# Interface edits in a nanobody designed against a BrnT family toxin

Target, a BrnT family toxin from Pseudomonadota: MKIEYDQNKREKTLLERGIDFARASEIFAGMHFTAEDCRQDYGEIRKITVGKLDARIVVMVWTPRGNGRRIISMRKANEREIKRFEKYLG

Starting nanobody (VHH): QVQLVQSGGGLVQAGGSLRLSCAASVRLSSIIIMGWYRQAPGKQRELVADILSGGYTYYADSGKGRFTISRDNAKNTVYLQMNRLKPEDTAVYYCHAIYDPSDSDEAWGQGTQVTVSS

The site spans target strands carrying F33 to E36, I48, V50, V59 and R75, a loop carrying C38 and R39, and a helical stretch from R80 to Y88. Initially, the binder's CDR1 runs alongside target E36, CDR2 meets the aromatic F33 and Y88, and CDR3 reaches R39, R75 and R80.

Everything said here about structures and binding is computed rather than measured. Numbering is sequential along each chain and follows no antibody scheme. Each step edits the incumbent, the best binder so far.

## 1. L52->S and D105->W

The binder with L52->S and D105->W is predicted to be a far weaker hit than the starting design. Its CDR2 L52 rests against target F33, F85 and Y88, while CDR3 D105 only grazes R80. The variant cannot be placed reliably on the target, so its contacts are unknown and neither edit can be singled out.

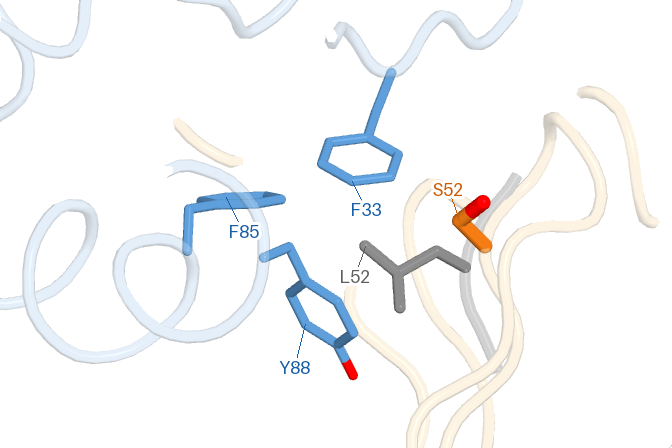
L52->S near target F33, F85 and Y88, with the old side chain gray, the new one orange and target residues blue. These views use one predicted model apiece and draw its polar contacts as dashes; the text goes by what most predictions agree on, which may be fewer bonds.

## 2. I33->E and Y58->H

The expected effect of I33->E and Y58->H on affinity is strongly detrimental. In the incumbent, CDR1 I33 lies against target R84, F85 and Y88, and CDR2 Y58 against K87 and Y88. Again no trustworthy pose emerges. A charge beside aromatic rings could be costly, as could a smaller ring at 58.

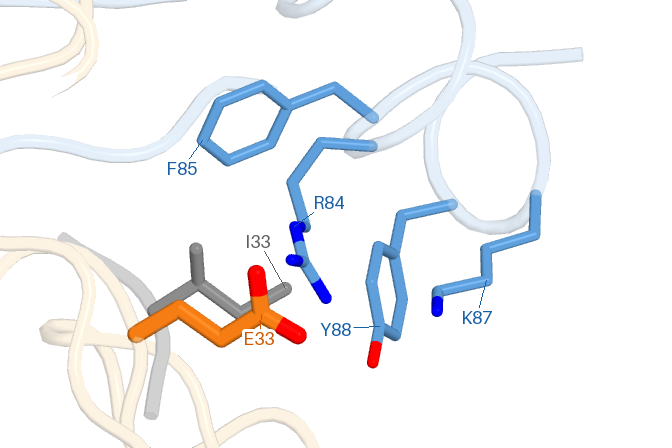
I33->E near target R84, F85, K87 and Y88.

## 3. D100->G

D100->G presumably makes the binder superior to the incumbent in binding the target. The CDR3 aspartate forms a salt bridge with target R39, whereas glycine only brushes R39 and I48. Binder S102 also loses its hydrogen bond to R39, but Y99 now lies against that arginine and D103 against R80. Glycine may let the loop settle more favorably. The edit is carried forward.

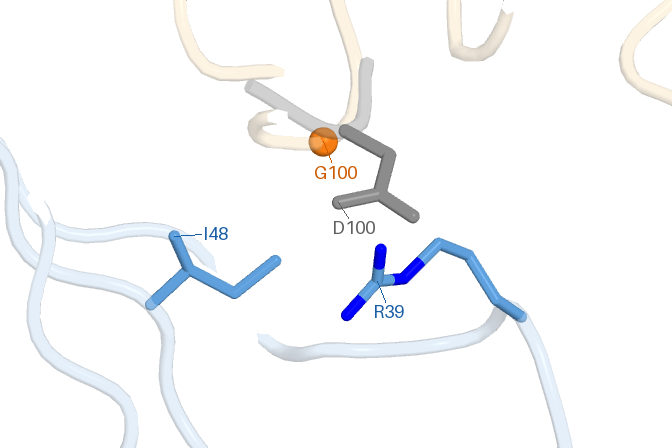
D100->G near target R39 and I48.

## 4. D50->E and S53->G

In this model, D50->E and S53->G appear to leave the binder much worse at binding. In CDR2, the longer E50 keeps a hydrogen bond to target Y88 and reaches K87 for a salt bridge, but stops packing against Y88. Glycine lacks the hydroxyl with which S53 bonds to the target's T34 backbone. Either loss could outweigh the new charge pair.

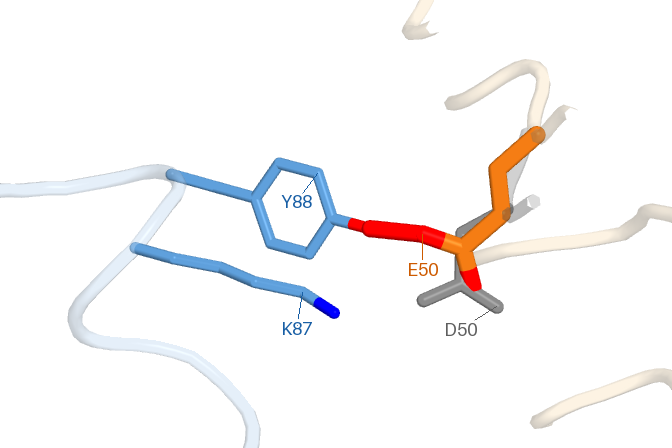
D50->E near target K87 and Y88.

## 5. I33->F

For I33->F, the predicted change in binding is a decrease. Isoleucine contacts target F85 and Y88, while phenylalanine contacts R84 and F85. In CDR3, P101 loses target V59 and D103 loses packing with R80, though E106 gains a salt bridge there. The ring may be too bulky for this position.

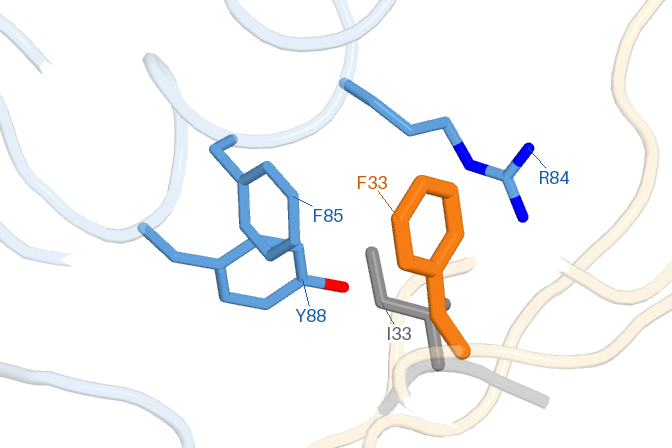
I33->F near target R84, F85 and Y88.

## 6. P101->W

The binder with P101->W is a much weaker predicted hit than the incumbent. In CDR3, proline contacts target R39, I48 and V59, and tryptophan contacts I48, V50, V61 and R75. Both hydrogen-bond to R75 through the backbone. Binder Y99 loses R39 and Y56 loses target M31, suggesting that the indole disturbs the fit in this sequence context.

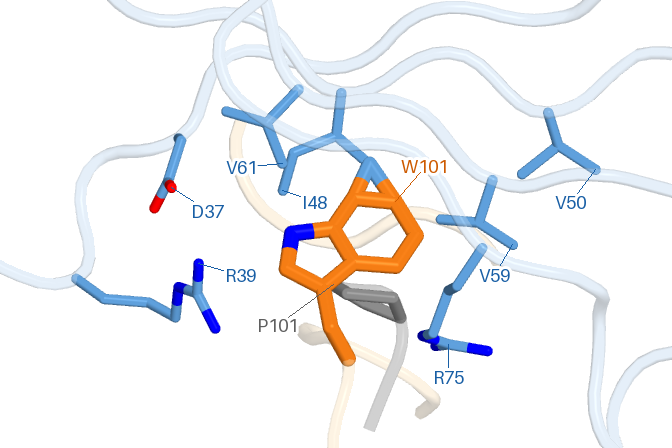
P101->W near target R39, I48, V50, V59, V61 and R75.

## 7. L52->F

The modelled effect of L52->F on affinity is detrimental. Phenylalanine retains leucine's contacts with target F33 and Y88 and adds F85, while binder S53 gains A35. These gains do not explain the result, although a rigid ring may be awkward among the target's aromatics.

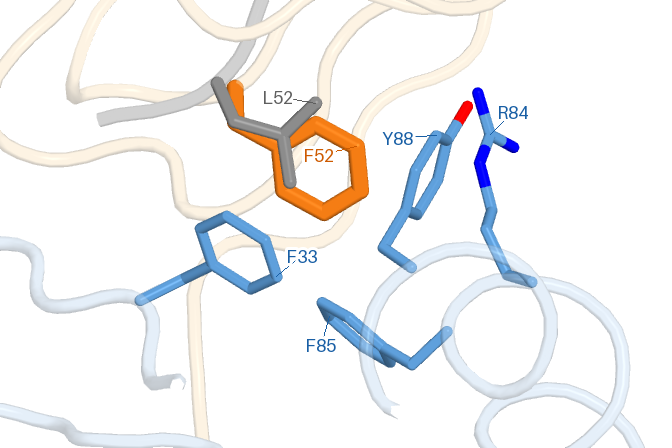
L52->F near target F33, R84, F85 and Y88.

## 8. S29->N and S53->L

For target binding, S29->N and S53->L presumably make the binder far inferior to the incumbent. CDR1 N29 preserves the main-chain hydrogen bond with target E36. L53 trades serine's bond to the target's T34 backbone for nonpolar contact with A35. That bond also disappears in step 4, which suggests it matters, though both steps include a second edit.

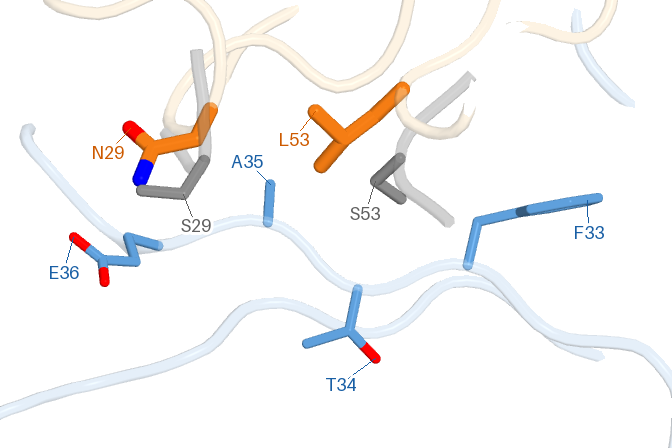
S53->L and S29->N near target F33, T34, A35 and E36.

## 9. V26->G and D103->T

V26->G and D103->T appear to leave the modelled binder worse at binding. CDR1 V26 has only a glancing contact with target C38, and glycine has no stable one. CDR3 T103 still touches target R80 but cannot form aspartate's salt bridge. Losing that pair may cost more than is gained by removing a negative charge near target E81.

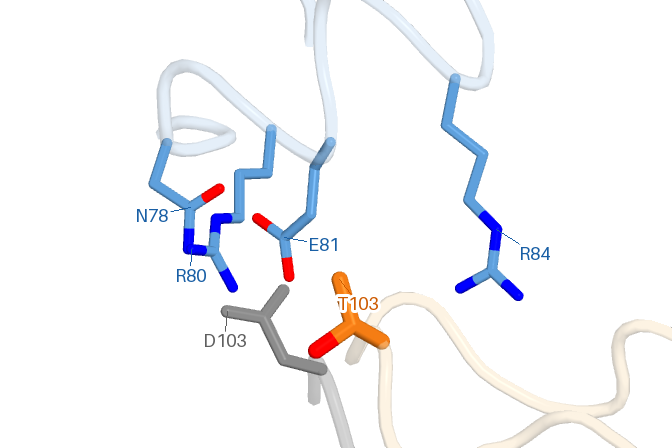
D103->T near target N78, R80, E81 and R84.

## 10. S29->Q and Y99->F

With S29->Q and Y99->F, essentially no change in binding is predicted. Q29 keeps the main-chain bond to target E36, and F99 lies against R39 as tyrosine does, so the hydroxyl seems dispensable. The incumbent is retained.

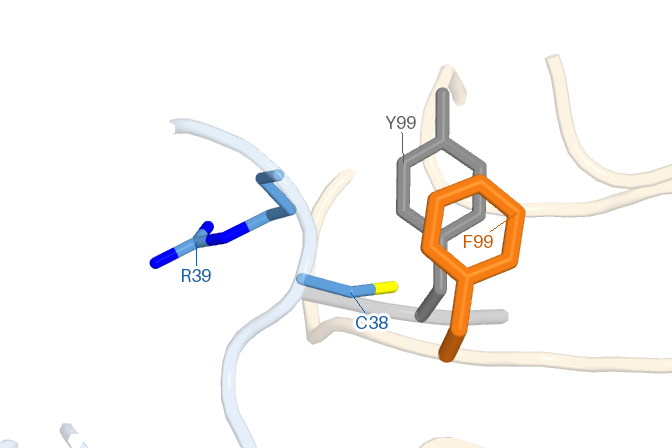
Y99->F near target C38 and R39.

## 11. S30->N and Y58->P

The binder with S30->N and Y58->P is expected to be a weaker hit than the incumbent. CDR1 N30 keeps contact with target C38 and adds a hydrogen bond to the E36 backbone. P58 still touches target Y88 but loses K87. Proline may also strain the binder's strand, though its effect is not isolated.

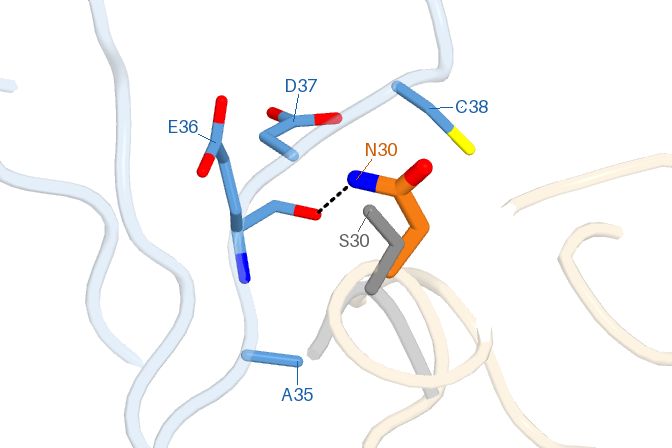
S30->N near target A35, E36, D37 and C38.

## 12. Y58->E

The computed effect of Y58->E on affinity is strongly detrimental. Tyrosine covers target K87 and Y88, whereas glutamate touches only Y88 and forms no salt bridge with the lysine. This single edit suggests that a broad ring against K87 serves better than an opposite charge.

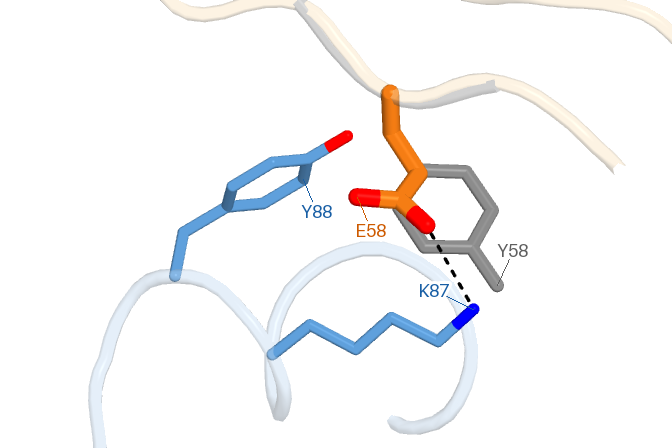
Y58->E near target K87 and Y88, with the old binder superimposed on the new pose.

## 13. V26->A and S29->W

V26->A and S29->W presumably leave the binder far inferior to the incumbent at binding the target. A26 loses valine's light contact with target C38. W29 keeps the main-chain bond to E36 and adds packing there, but binder P101 loses target I48 and V59. Bulk in CDR1 may shift the seating of CDR3, although the two edits cannot be separated.

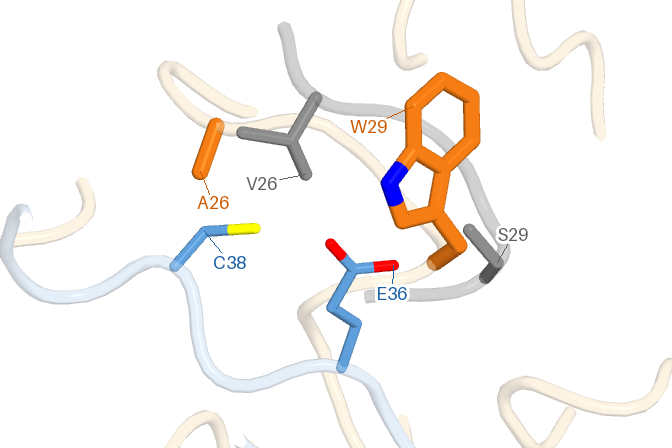
S29->W and V26->A near target E36 and C38.

## 14. S30->G

In this model, S30->G appears to leave the binder neither better nor worse at binding. Serine's packing against target C38 gives way to faint contacts with A35, E36 and C38, while binder S29 gains packing with E36. The serine side chain seems to contribute little, and the incumbent stands.

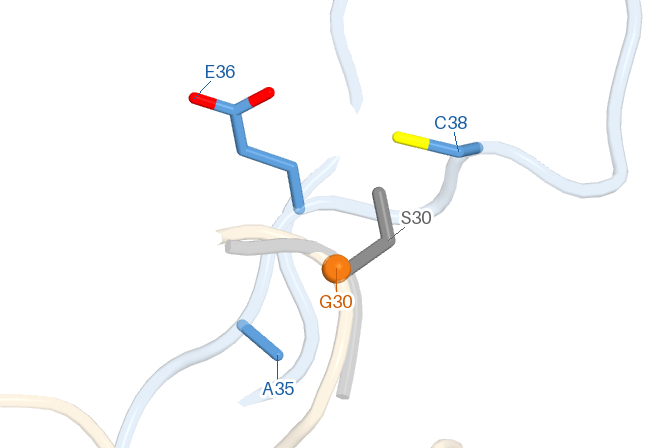
S30->G near target A35, E36 and C38.

## 15. L52->N and S102->D

For L52->N and S102->D, the predicted change in binding is a large increase. N52 contacts target F33 and Y88, as leucine does. CDR3 S102 merely skims target R75 and E81, whereas D102 forms a salt bridge with R39, restoring an acidic partner for that arginine. Binder I32 gains target F33 and I48, and S29 gains a hydrogen bond to E36. The salt bridge is a plausible contributor but is not tested alone. Both edits are carried forward.

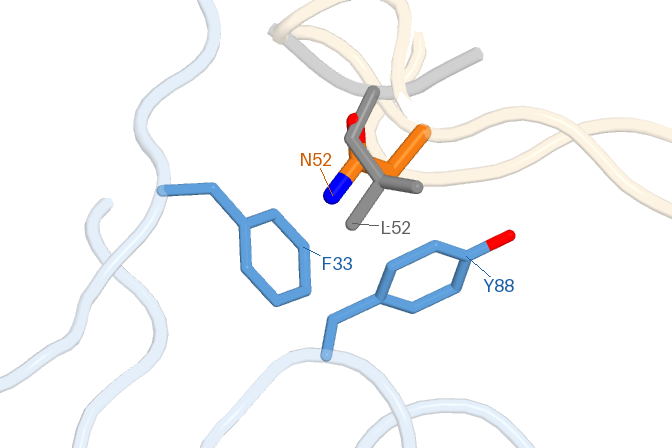
L52->N near target F33 and Y88.

## 16. I33->E and D102->S

The expected effect of I33->E and D102->S on affinity is strongly detrimental. E33 forms a salt bridge with target K87 and a hydrogen bond with Y88, but gives up isoleucine's packing against R84 and F85. S102 cannot maintain the salt bridge to target R39, and binder D50 loses its own to R84. The new polar contacts apparently fail to offset these losses.

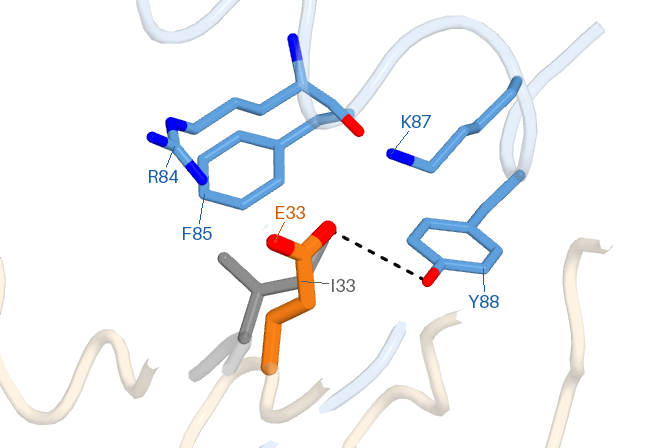
I33->E near target R84, F85, K87 and Y88.

## 17. I33->A and P101->W

Together, I33->A and P101->W presumably make the binder superior to the incumbent in binding. A33 keeps only target F85 from isoleucine's contacts. W101 leaves proline's R39 and I48 contacts and spreads across target V59, M60, V61, S73, M74 and R75, retaining the backbone bond to R75. Binder I51 and H96 gain backbone hydrogen bonds with target Y88 and R84, respectively.

The same tryptophan sits differently in step 6, where predicted binding falls sharply. The smaller residue at 33 may permit this new seating, but positions 52 and 102 have also changed since then. Both edits are carried forward.

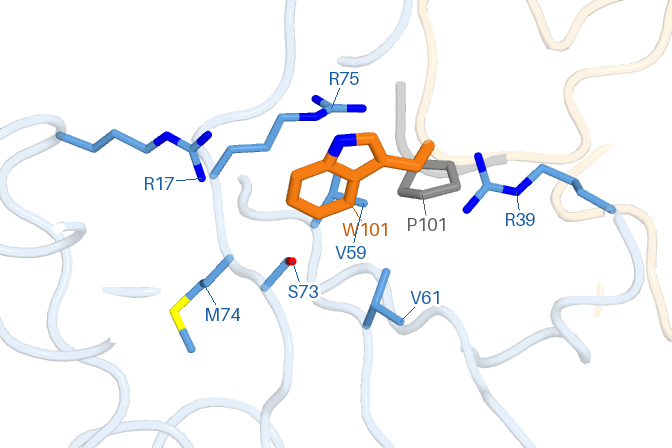
P101->W near target V59, V61, S73, M74 and R75.

## 18. N52->L and W101->P

In this model, the reversions N52->L and W101->P appear to leave the binder worse at binding. L52 adds target F85 to the F33 and Y88 contacts. P101 returns to R39, I48 and V61, abandoning much of the strand surface covered by tryptophan. That loss is a plausible cause, although the leucine may contribute.

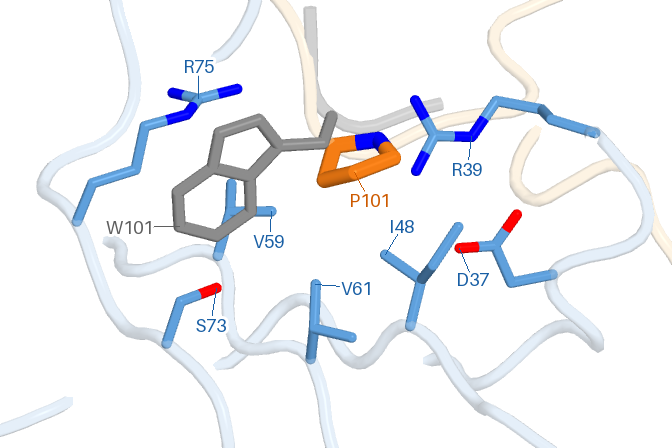
W101->P near target R39, I48, V59, V61, S73 and R75.

## The resulting design and the target's preferences

The best design overall comes from step 17 and carries I33->A, L52->N, D100->G, P101->W and S102->D. Its interface is modelled with confidence, and it is predicted to bind far better than the start.

Final sequence: QVQLVQSGGGLVQAGGSLRLSCAASVRLSSIIAMGWYRQAPGKQRELVADINSGGYTYYADSGKGRFTISRDNAKNTVYLQMNRLKPEDTAVYYCHAIYGWDDSDEAWGQGTQVTVSS

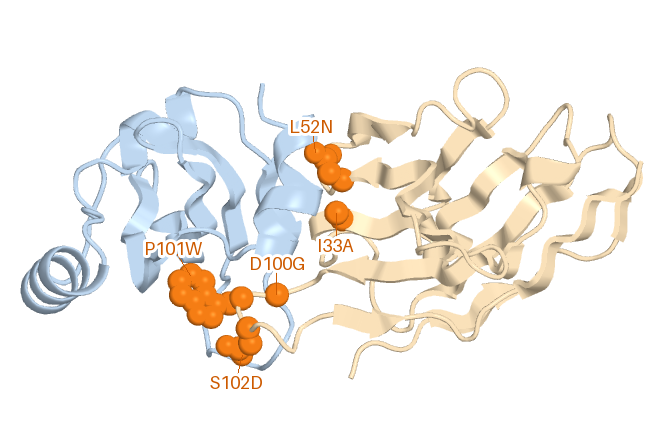
The final complex, with the target pale blue, the binder pale orange and side chains that differ from the start shown as orange spheres.

In CDR3, the predictions favor glycine at 100 and acidic residues facing the target's arginines, with D102 and D105 at R39 and D103 and E106 near R80. Tryptophan at 101 suits the target strands around V61 and M74, but is favored only in the background containing A33, N52 and D102.

In CDR2, the favored binder keeps D50 against target R84 and Y88, a compact asparagine at 52 against F33 and Y88, a serine hydroxyl at 53 for the T34 backbone, and tyrosine at 58 over K87 and Y88. In CDR1, it has a small nonpolar residue at 33 beside target F85 and a main-chain bond from 29 to E36. Glycine at 30 appears tolerated, as does the pairing of Q29 with F99.

The predictions argue against phenylalanine at binder positions 33 and 52 and glutamate at 58. Less directly, since the evidence comes from paired edits, they also discourage glutamate at 33, removing the hydroxyl at 53, and trading packing on the target's R84 to Y88 helix for a salt bridge to K87.